# Redesigning a minibinder for a STAS/SEC14 domain protein

The target is a STAS/SEC14 domain-containing protein from Cytophagales.

Target sequence: MDKIFLAKVQNEIGQDFAHIYQLKDHPHILLQEMKGFCLPKEIKALHYQIIDLVEKNKFTHLISDIVEVEGAFGEMTEWFLTEFNPKMVELGMTYEAIIQSKNLFSQLSAEDLVENSQLKEIGYHMRLFDSAEKALEWFEEEKKDLS

Starting binder: MSLREQLEHLKELVEKVARSDDPRPRRALRAAHKAFERALREAEERAETEEERDRVLRFLYALYRAEREGVKGMVRAIDEVR

A model of the two together, with the target as the first chain:
Amino acid sequence: MDKIFLAKVQNEIGQDFAHIYQLKDHPHILLQEMKGFCLPKEIKALHYQIIDLVEKNKFTHLISDIVEVEGAFGEMTEWFLTEFNPKMVELGMTYEAIIQSKNLFSQLSAEDLVENSQLKEIGYHMRLFDSAEKALEWFEEEKKDLS
Amino acid sequence: MSLREQLEHLKELVEKVARSDDPRPRRALRAAHKAFERALREAEERAETEEERDRVLRFLYALYRAEREGVKGMVRAIDEVR
Repeated sequence: MDKIFLAKVQNEIGQDFAHIYQLKDHPHILLQEMKGFCLPKEIKALHYQIIDLVEKNKFTHLISDIVEVEGAFGEMTEWFLTEFNPKMVELGMTYEAIIQSKNLFSQLSAEDLVENSQLKEIGYHMRLFDSAEKALEWFEEEKKDLS
Repeated sequence: MSLREQLEHLKELVEKVARSDDPRPRRALRAAHKAFERALREAEERAETEEERDRVLRFLYALYRAEREGVKGMVRAIDEVR
């Protein structure tokens, strides 16, 4: 999957914990890749970068690759549901595919977020996948349903 | 259920999830983990002494260790929060 680098986000000790890309063959898709244990403020900083990019470039779909994320991020669920997701809908980014982590507790956090997002029904469509390839298949299937 | 008992319960559920693809233990683990996070937050809010705050912090660090290190981290964490 060919990627165009847009930005990186560092943790407090200067390690790159996230990279943000545009997909070359799907220029409307933003990709964020995260790794390691992330603090709430670092997760927020990353997502404010996402908001800025979406405001400027009109991305419509997000892939969140959390395969290498470690630990739970459940305390961020409320912020995602009440701040980030509604902002994305406002900006026209209405699809997010999360590529599931290897870490059990990261998996549980992502499952909780996706389930609660689906219950809110605000027009932000969030799903979990085992791979980016499966996520892209889903994005293509939703295009067919719209036509 | 005390904080120690909740941590021991999480360990039991992690072990069950490791043994089976049955969604019921996994769903129970997710619920118990959320409840424990909530209990820690509430205990931190109610803590009035440095001793009480230190105890809550020990459980918080135990949970973080378990989340990254798995069953081994849970066993050590349970032993350390007595």

Nothing here has been measured at the bench: all structures and effects on binding are a model's predictions.

## Design 1

The binder receives V14I, K34R, R41H and E67L. Its Val14 rests on target Leu104 and Phe105, Lys34 forms a salt bridge with target Asp112, and Arg41 grazes target Glu75. Binder Glu67 lies against target Gly71, Ala72 and Phe105, hydrogen-bonding to the Ala72 backbone and, through its own backbone, to target Asn103.

The modelled interaction gets far weaker than the start's, and no reliable pose emerges. Leucine cannot make a side-chain hydrogen bond, which may contribute.

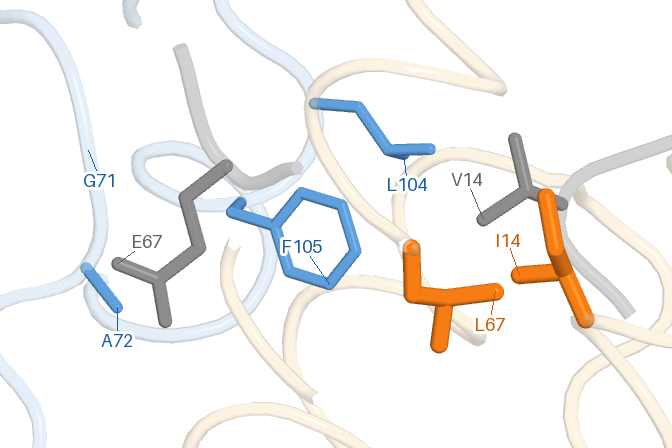
E67L and V14I, overlaid on the earlier pose near target Gly71, Ala72, Leu104 and Phe105, with old side chains gray, new ones orange and target residues blue. These views use one predicted model apiece and draw its polar contacts as dashes; the text follows the consensus of the predictions, so the two can differ.

## Design 2

The starting binder next takes D21N, H33F, E67M and M74S. Its His33 and Glu67 both press on target Phe105, which its Met74 only brushes; Asp21 has no steady contact.

This set is predicted to diminish binding sharply, leaving the binder's placement uncertain. Replacing polar residues at 33 and 67 with hydrophobic ones may disturb the fit around target Phe105.

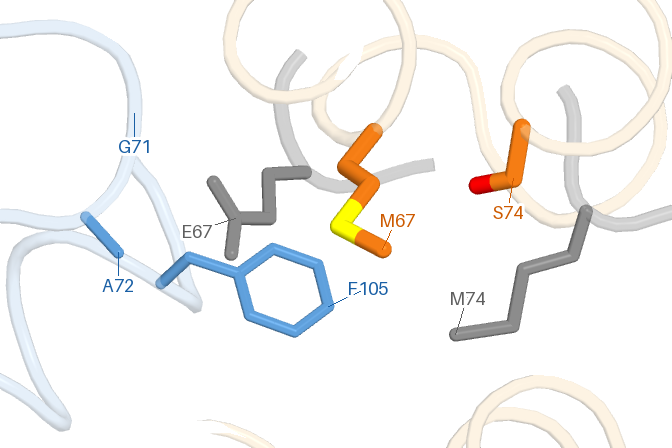
E67M and M74S beside target Gly71, Ala72 and Phe105.

## Design 3

L13A, H33L, E67Q and R82L alter the same two neighbors of target Phe105, plus binder Leu13 and Arg82, which lie off the interface.

The design underperforms the start in silico. Binder Leu33 touches target Ala72 and Phe105, and Gln67 keeps glutamate's hydrogen bonds. Binder Arg68 gains a salt bridge to target Glu70 but leaves target Phe37, while binder Leu29 leaves target Leu104. The lost packing may outweigh the gains.

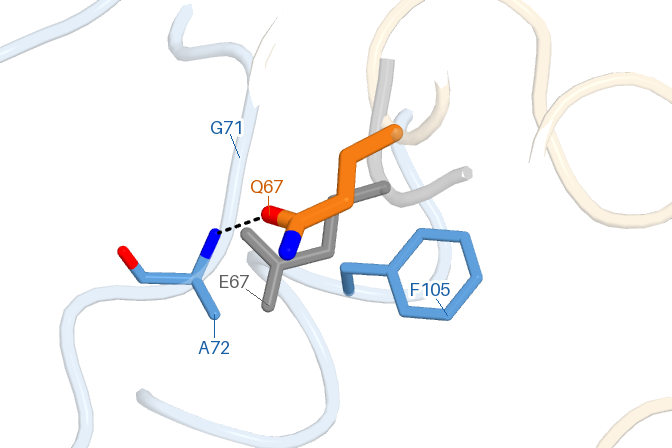
E67Q with target Gly71, Ala72 and Phe105.

## Design 4

L57A, L60R and Y61D fall in the binder's third helix, and V71P in its fourth. None of the old residues touches the target steadily.

Together they are predicted to boost binding, and all four carry forward in the best design so far. Binder Arg60 forms a salt bridge with target Glu75, and binder Arg68 gains one with target Glu70. Matching these acidic residues with positive charge plausibly helps, though no single change can take the credit.

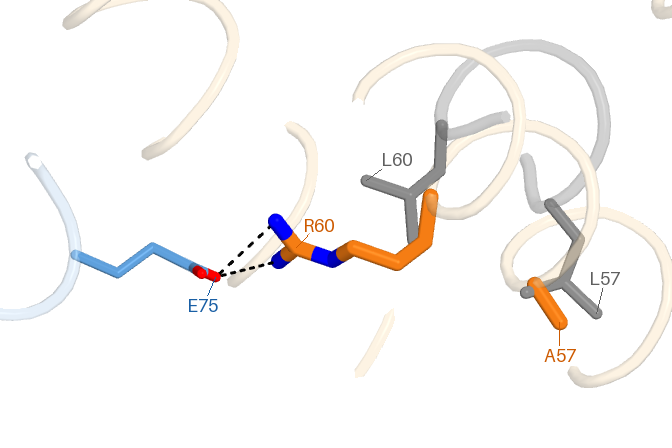
L60R and L57A with target Glu75.

## Design 5

V14A, E37V, Y64E and E67M are made on design 4. There, binder Val14 and Glu67 contact target Phe105, and binder Glu37 grazes target Glu75. Binder Tyr64 lies on target Phe37 and hydrogen-bonds to that same Glu75.

The modelled interaction becomes much weaker, with no dependable pose. Y64E removes an aromatic ring and may put like charges together, one of several possible causes.

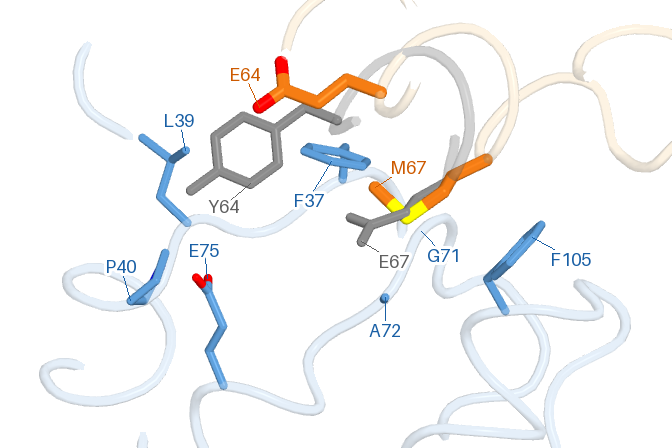
E67M and Y64E among target Phe37, Leu39, Pro40, Gly71, Ala72, Glu75 and Phe105.

## Design 6

E37V and Y64E return on design 4, now with V14K and R30F. Binder Arg30, in the second helix, lies along target Leu108 and Asp112 and pairs with target Glu115.

In silico, the result underperforms badly and cannot be placed reliably. Phenylalanine cannot keep the salt bridge, and binder Lys14 would likely bring a charge against the target's nonpolar Phe105.

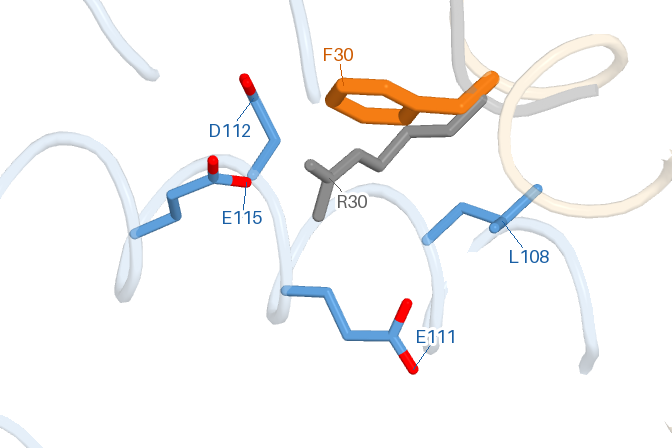
R30F near target Leu108, Glu111, Asp112 and Glu115.

## Design 7

Design 4 takes S20G, E69S, M74A and R82L. Binder Met74, in the fourth helix, brushes target Phe105; the other three are loop residues without steady contacts.

The modelled interaction gets stronger, making this the best design so far, with all four changes retained. The binder's Ser69 backbone hydrogen-bonds to target Asn103, its Glu67 backbone bonds to that of target Gly71, and its Arg27 pairs with target Glu115. Meanwhile, binder Val17, Leu29 and Arg60 lose their hold on target Leu104, Phe105 and Glu75, respectively. Smaller side chains may let the backbone settle against the target's loops.

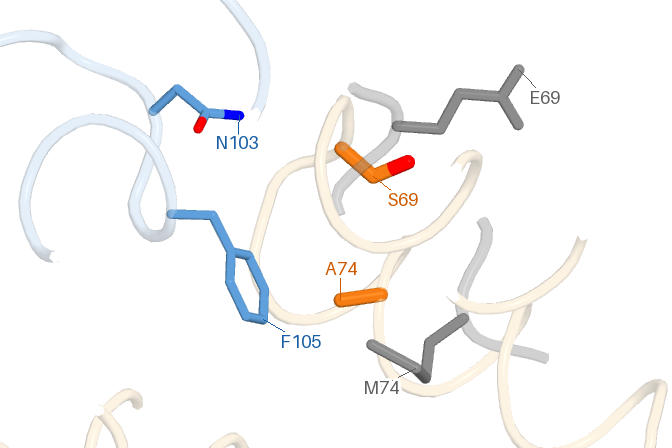
E69S and M74A with target Asn103 and Phe105.

## Design 8

E12R, E51G, R55E and A74S are added to design 7. Of the binder residues replaced, only Ala74 reaches the target, lightly touching its Phe105.

Predicted binding is essentially unchanged, so design 7 stays. Binder Ser74 keeps the light touch, and Val17 regains target Leu104. These positions appear tolerant, probably because they contribute little to the interface.

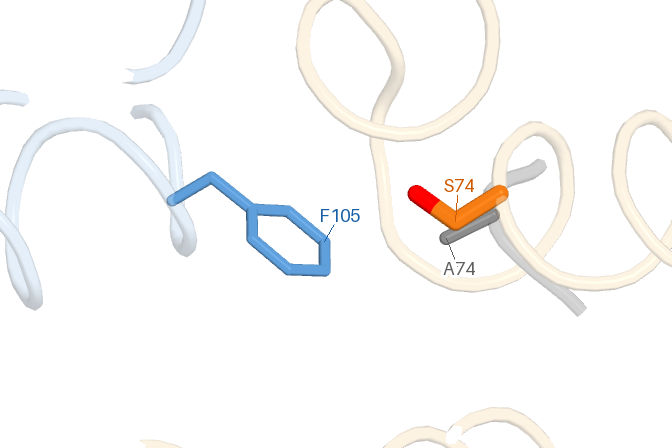
A74S beside target Phe105.

## Design 9

The changes are V17I, R26L, R68Y and P71L. Binder Arg26 hydrogen-bonds to target Gln107, rests on Leu108 and pairs with Glu111. Binder Arg68 meets target Phe37 and Glu70, while binder Val17 and Pro71 skim target Leu104.

Against design 7, the combination is predicted to diminish binding greatly. Binder Leu26 hardly reaches target Leu104 and Leu108, and Ile17 still only skims the former. Binder Tyr68 keeps target Phe37 and adds a backbone hydrogen bond to target Asn103; binder Leu71 settles on target Leu104. These gains apparently cannot replace the arginines' salt bridges.

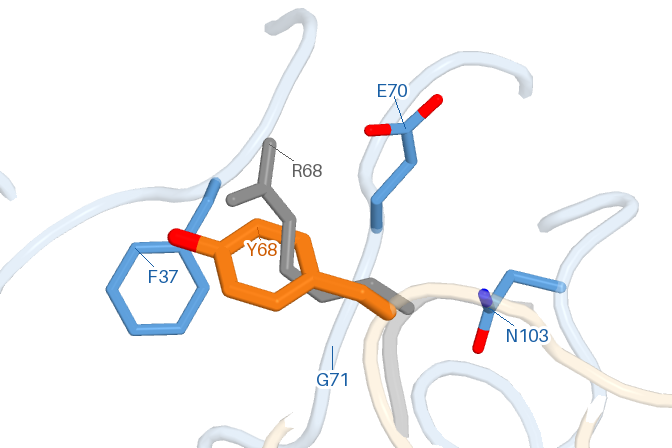
R68Y with target Phe37, Glu70, Gly71 and Asn103.

## Design 10

V14I, R26H, L29Y and K34N all face one target helix. Binder Val14 touches its Phe105 and binder Leu29 its Leu104 and Leu108, while binder Arg26 and Lys34 pair with its Glu111 and Asp112.

This design underperforms design 7 by a wide margin in silico and has no trustworthy pose. Lost positive charge and crowding by the larger tyrosine are both plausible reasons.

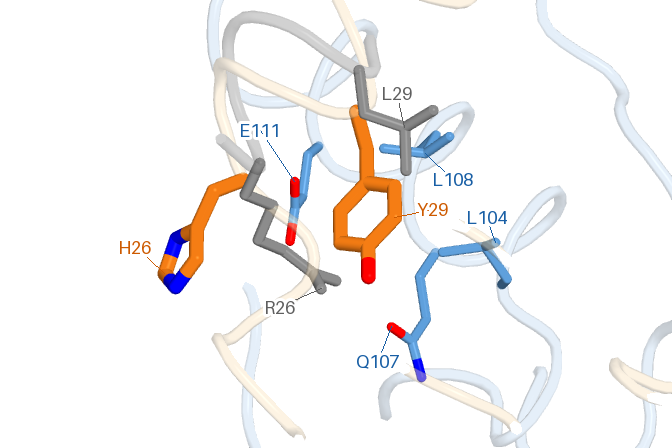
R26H and L29Y facing target Leu104, Gln107, Leu108 and Glu111.

## Design 11

Next come L29F, R30V, A66W and E67S. Binder Leu29 and Arg30 share target Leu108, binder Ala66 grazes target Phe105, and binder Glu67 spans target Gly71, Ala72, Asn103 and Phe105.

The modelled interaction is far weaker than design 7's, and its geometry is uncertain. The large rings may crowd the interface, while valine gives up the salt bridge to target Glu115.

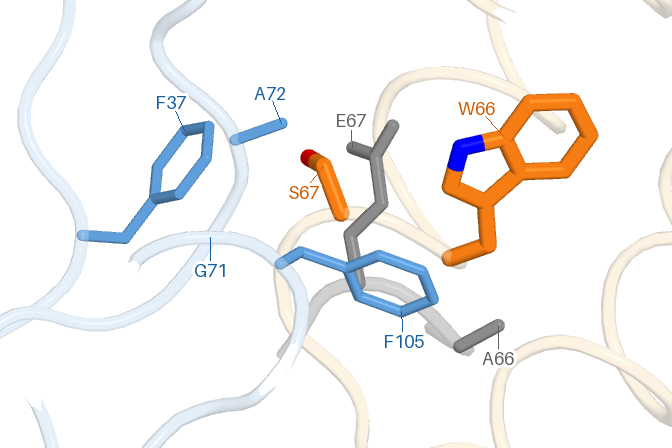
E67S and A66W near target Phe37, Gly71, Ala72 and Phe105.

## Design 12

K11R, A57E, Y64R and S69D are tried on design 7. Binder Tyr64 sits against target Phe37 and Ser69 bonds to target Asn103; the other two have no steady partner.

The set is predicted to diminish binding. Binder Arg64 makes no lasting contact, and Asp69 only brushes target Asn103, although binder Arg68 picks up a backbone hydrogen bond to it. Losing the aromatic contact, or adding acid to the loop, may explain the decline.

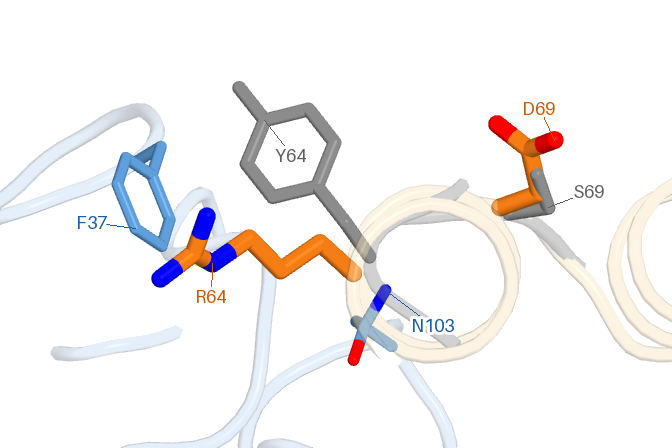
S69D and Y64R with target Phe37 and Asn103.

## Design 13

R30E, E67R, R68N and P71D each alter a charge. Binder Arg30 and Arg68 pair with target Glu115 and Glu70, binder Glu67 lies against the target's loops, and binder Pro71 skims target Leu104.

Compared with design 7, the modelled interaction weakens drastically, without a credible pose. Neither salt bridge can survive these changes, and binder Glu30 would probably repel the acidic target helix.

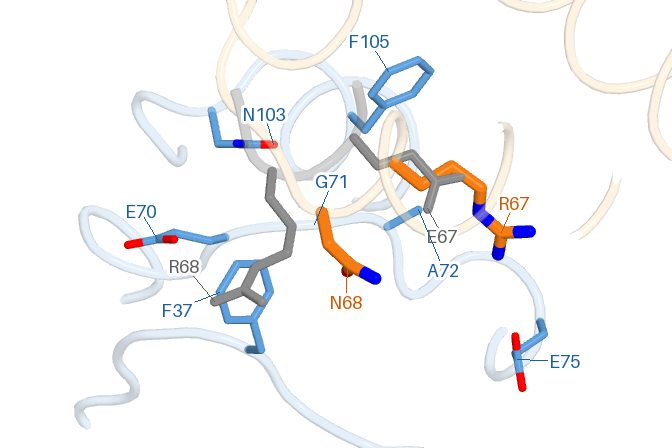
E67R and R68N among target Phe37, Glu70, Gly71, Ala72, Glu75, Asn103 and Phe105.

## Design 14

This design combines E15R, H33L, S69E and P71A. Binder His33 contacts target Phe105, Ser69 bonds to target Asn103, and Pro71 grazes target Leu104; binder Glu15 is off the interface.

It heavily underperforms design 7 in silico. Binder Glu69 loses the hydrogen bond, yet Leu33 keeps its packing. Binder Val17 and Ala71 even gain target Leu104, Ala74 gains target Phe105, and Arg30 pairs with target Asp112. The acid at 69 is a suspect, but the contacts do not explain so large a drop.

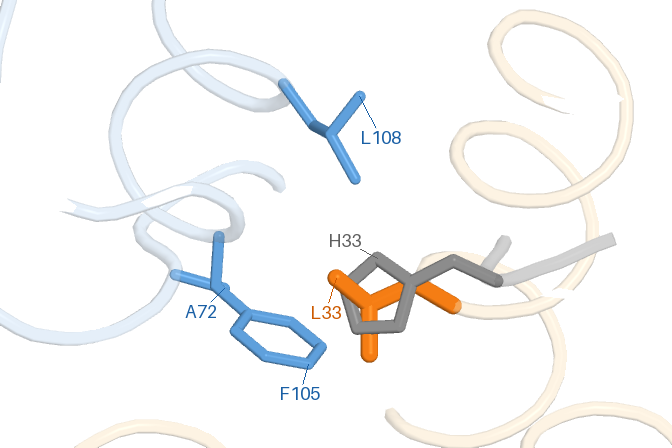
H33L beside target Ala72, Phe105 and Leu108.

## Design 15

V14L comes with G20S, A39S and D61R. Among the old binder residues, only Val14 has a steady partner, target Phe105.

The modelled interaction holds about level, and design 7 remains the best design so far. Binder Leu14 keeps that contact, Val17 regains target Leu104, and Arg27 loses its salt bridge to target Glu115. A somewhat larger aliphatic side chain seems acceptable at 14.

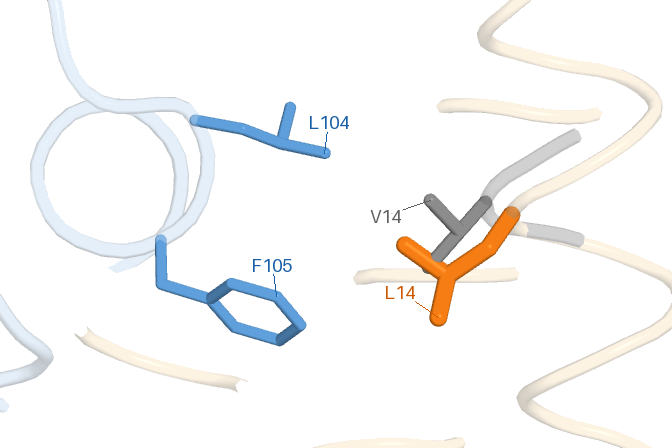
V14L with target Leu104 and Phe105.

## Design 16

R26D, R30F, E67Q and A74S replace the binder arginines paired with target Glu111 and Glu115, along with two neighbors of target Phe105.

They are predicted to diminish binding steeply, and no pose is convincing. Since A74S is tolerated in design 8 and E67Q retains a pose in design 3, the arginine changes are the likelier cause.

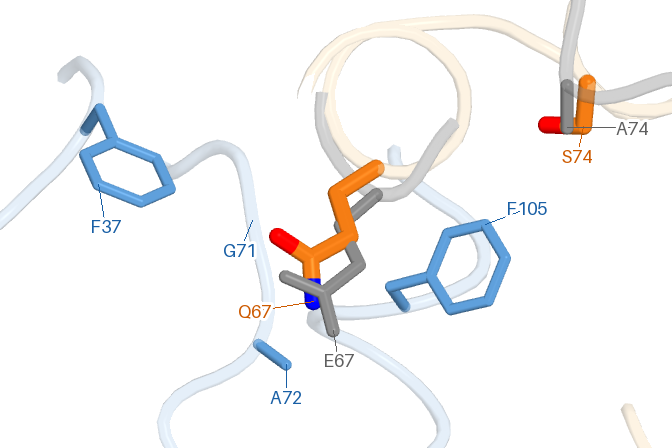
E67Q and A74S near target Phe37, Gly71, Ala72 and Phe105.

## Design 17

Design 7 receives H9E, E67Q, S69E and K72E. Binder Glu67 and Ser69 both bond through their backbones to target Asn103, whereas binder His9 and Lys72 lack steady contacts.

The modelled interaction gets weaker. Binder Gln67 preserves the backbone bonds and packing, but Glu69 scarcely reaches target Asn103. As in designs 12 and 14, an acid at 69 accompanies loss of that bond; the added negative charge may also suit this acidic site poorly.

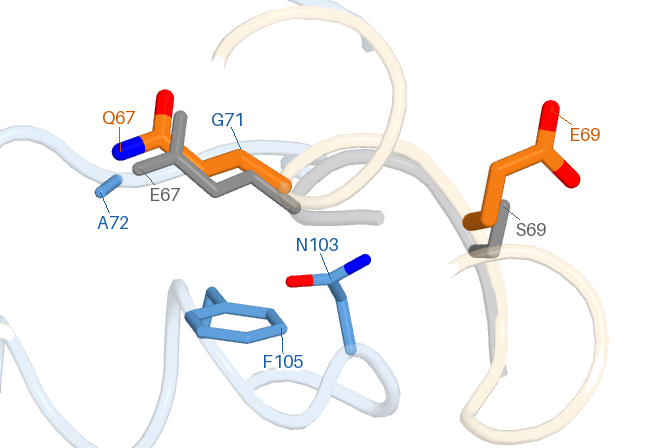
E67Q and S69E with target Gly71, Ala72, Asn103 and Phe105.

## Design 18

V14W, R26N, H33S and E67I change three binder residues surrounding target Phe105, plus the arginine that engages target Gln107, Leu108 and Glu111.

In silico the design greatly underperforms design 7, with no reliable placement. Tryptophan may be too bulky and serine too small to fit around the target's ring, and asparagine cannot form a salt bridge.

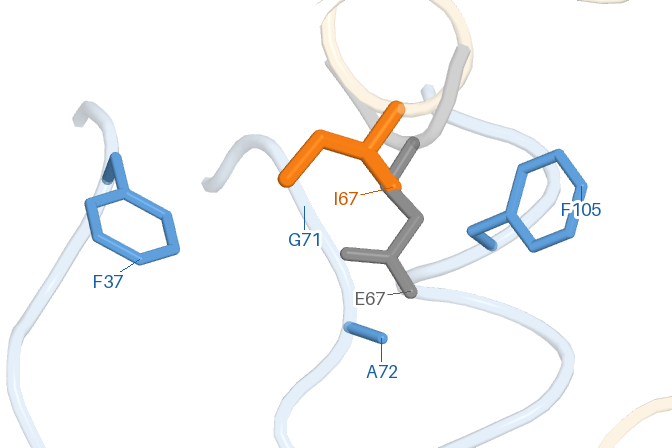
E67I, overlaid on the earlier pose near target Phe37, Gly71, Ala72 and Phe105.

## Design 19

V14A, R26I, R30V and E67Q are made on design 7. Binder Val14 and Glu67 flank target Phe105, and both arginines cross target Leu108 to reach acidic partners.

The modelled interaction gets much weaker, and the pose is unresolved. Short hydrophobic side chains probably cannot stand in for arginine's combination of reach and charge.

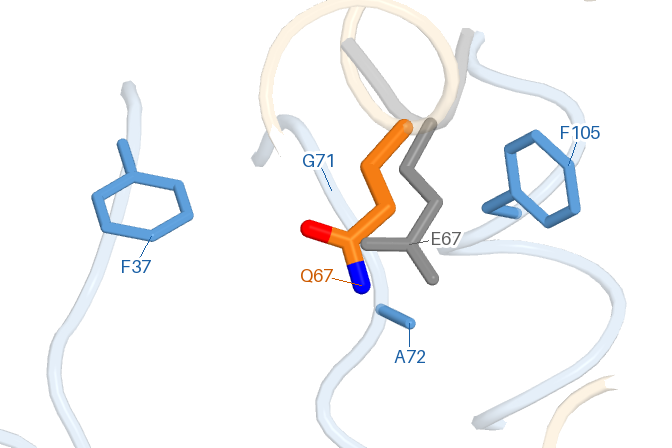
E67Q beside target Phe37, Gly71, Ala72 and Phe105.

## What the predictions favor

Design 7 is the best overall and far outperforms the start in silico, with a confidently predicted interface. It carries S20G, L57A, L60R, Y61D, E69S, V71P, M74A and R82L.

Final binder: MSLREQLEHLKELVEKVARGDDPRPRRALRAAHKAFERALREAEERAETEEERDRVARFRDALYRAERSGPKGAVRAIDEVL

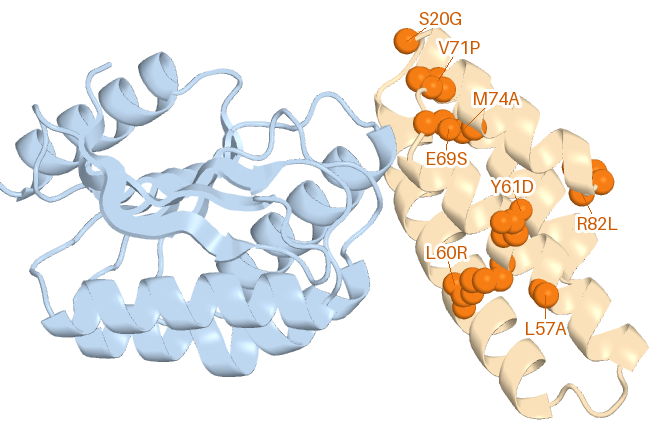
The final complex, with the target pale blue, the binder pale orange and side chains that differ from the start as orange spheres.

Because changes come in groups, each position's preference is an inference. The predictions favor a snug cover for target Leu104, Phe105 and Leu108: valine or leucine at binder position 14, leucine at 29 and histidine at 33. Around it they favor long, positive side chains, with binder Arg26, Arg27, Arg30 and Lys34 meeting target Glu111, Asp112 and Glu115.

Along the target's loops, they favor binder Tyr64 and Arg68 against target Phe37, with the arginine also reaching target Glu70. Binder Glu67 and Ser69 supply backbone hydrogen bonds, and a small residue suffices at 74. Glutamine can mimic the contacts at 67, but every design replacing that glutamate underperforms in silico.

The predictions disfavor removing the binder's interface arginines, placing an acid at 69, or adding bulky rings around the hydrophobic patch, and extra nonpolar contact does not appear to repay lost salt bridges or hydrogen bonds.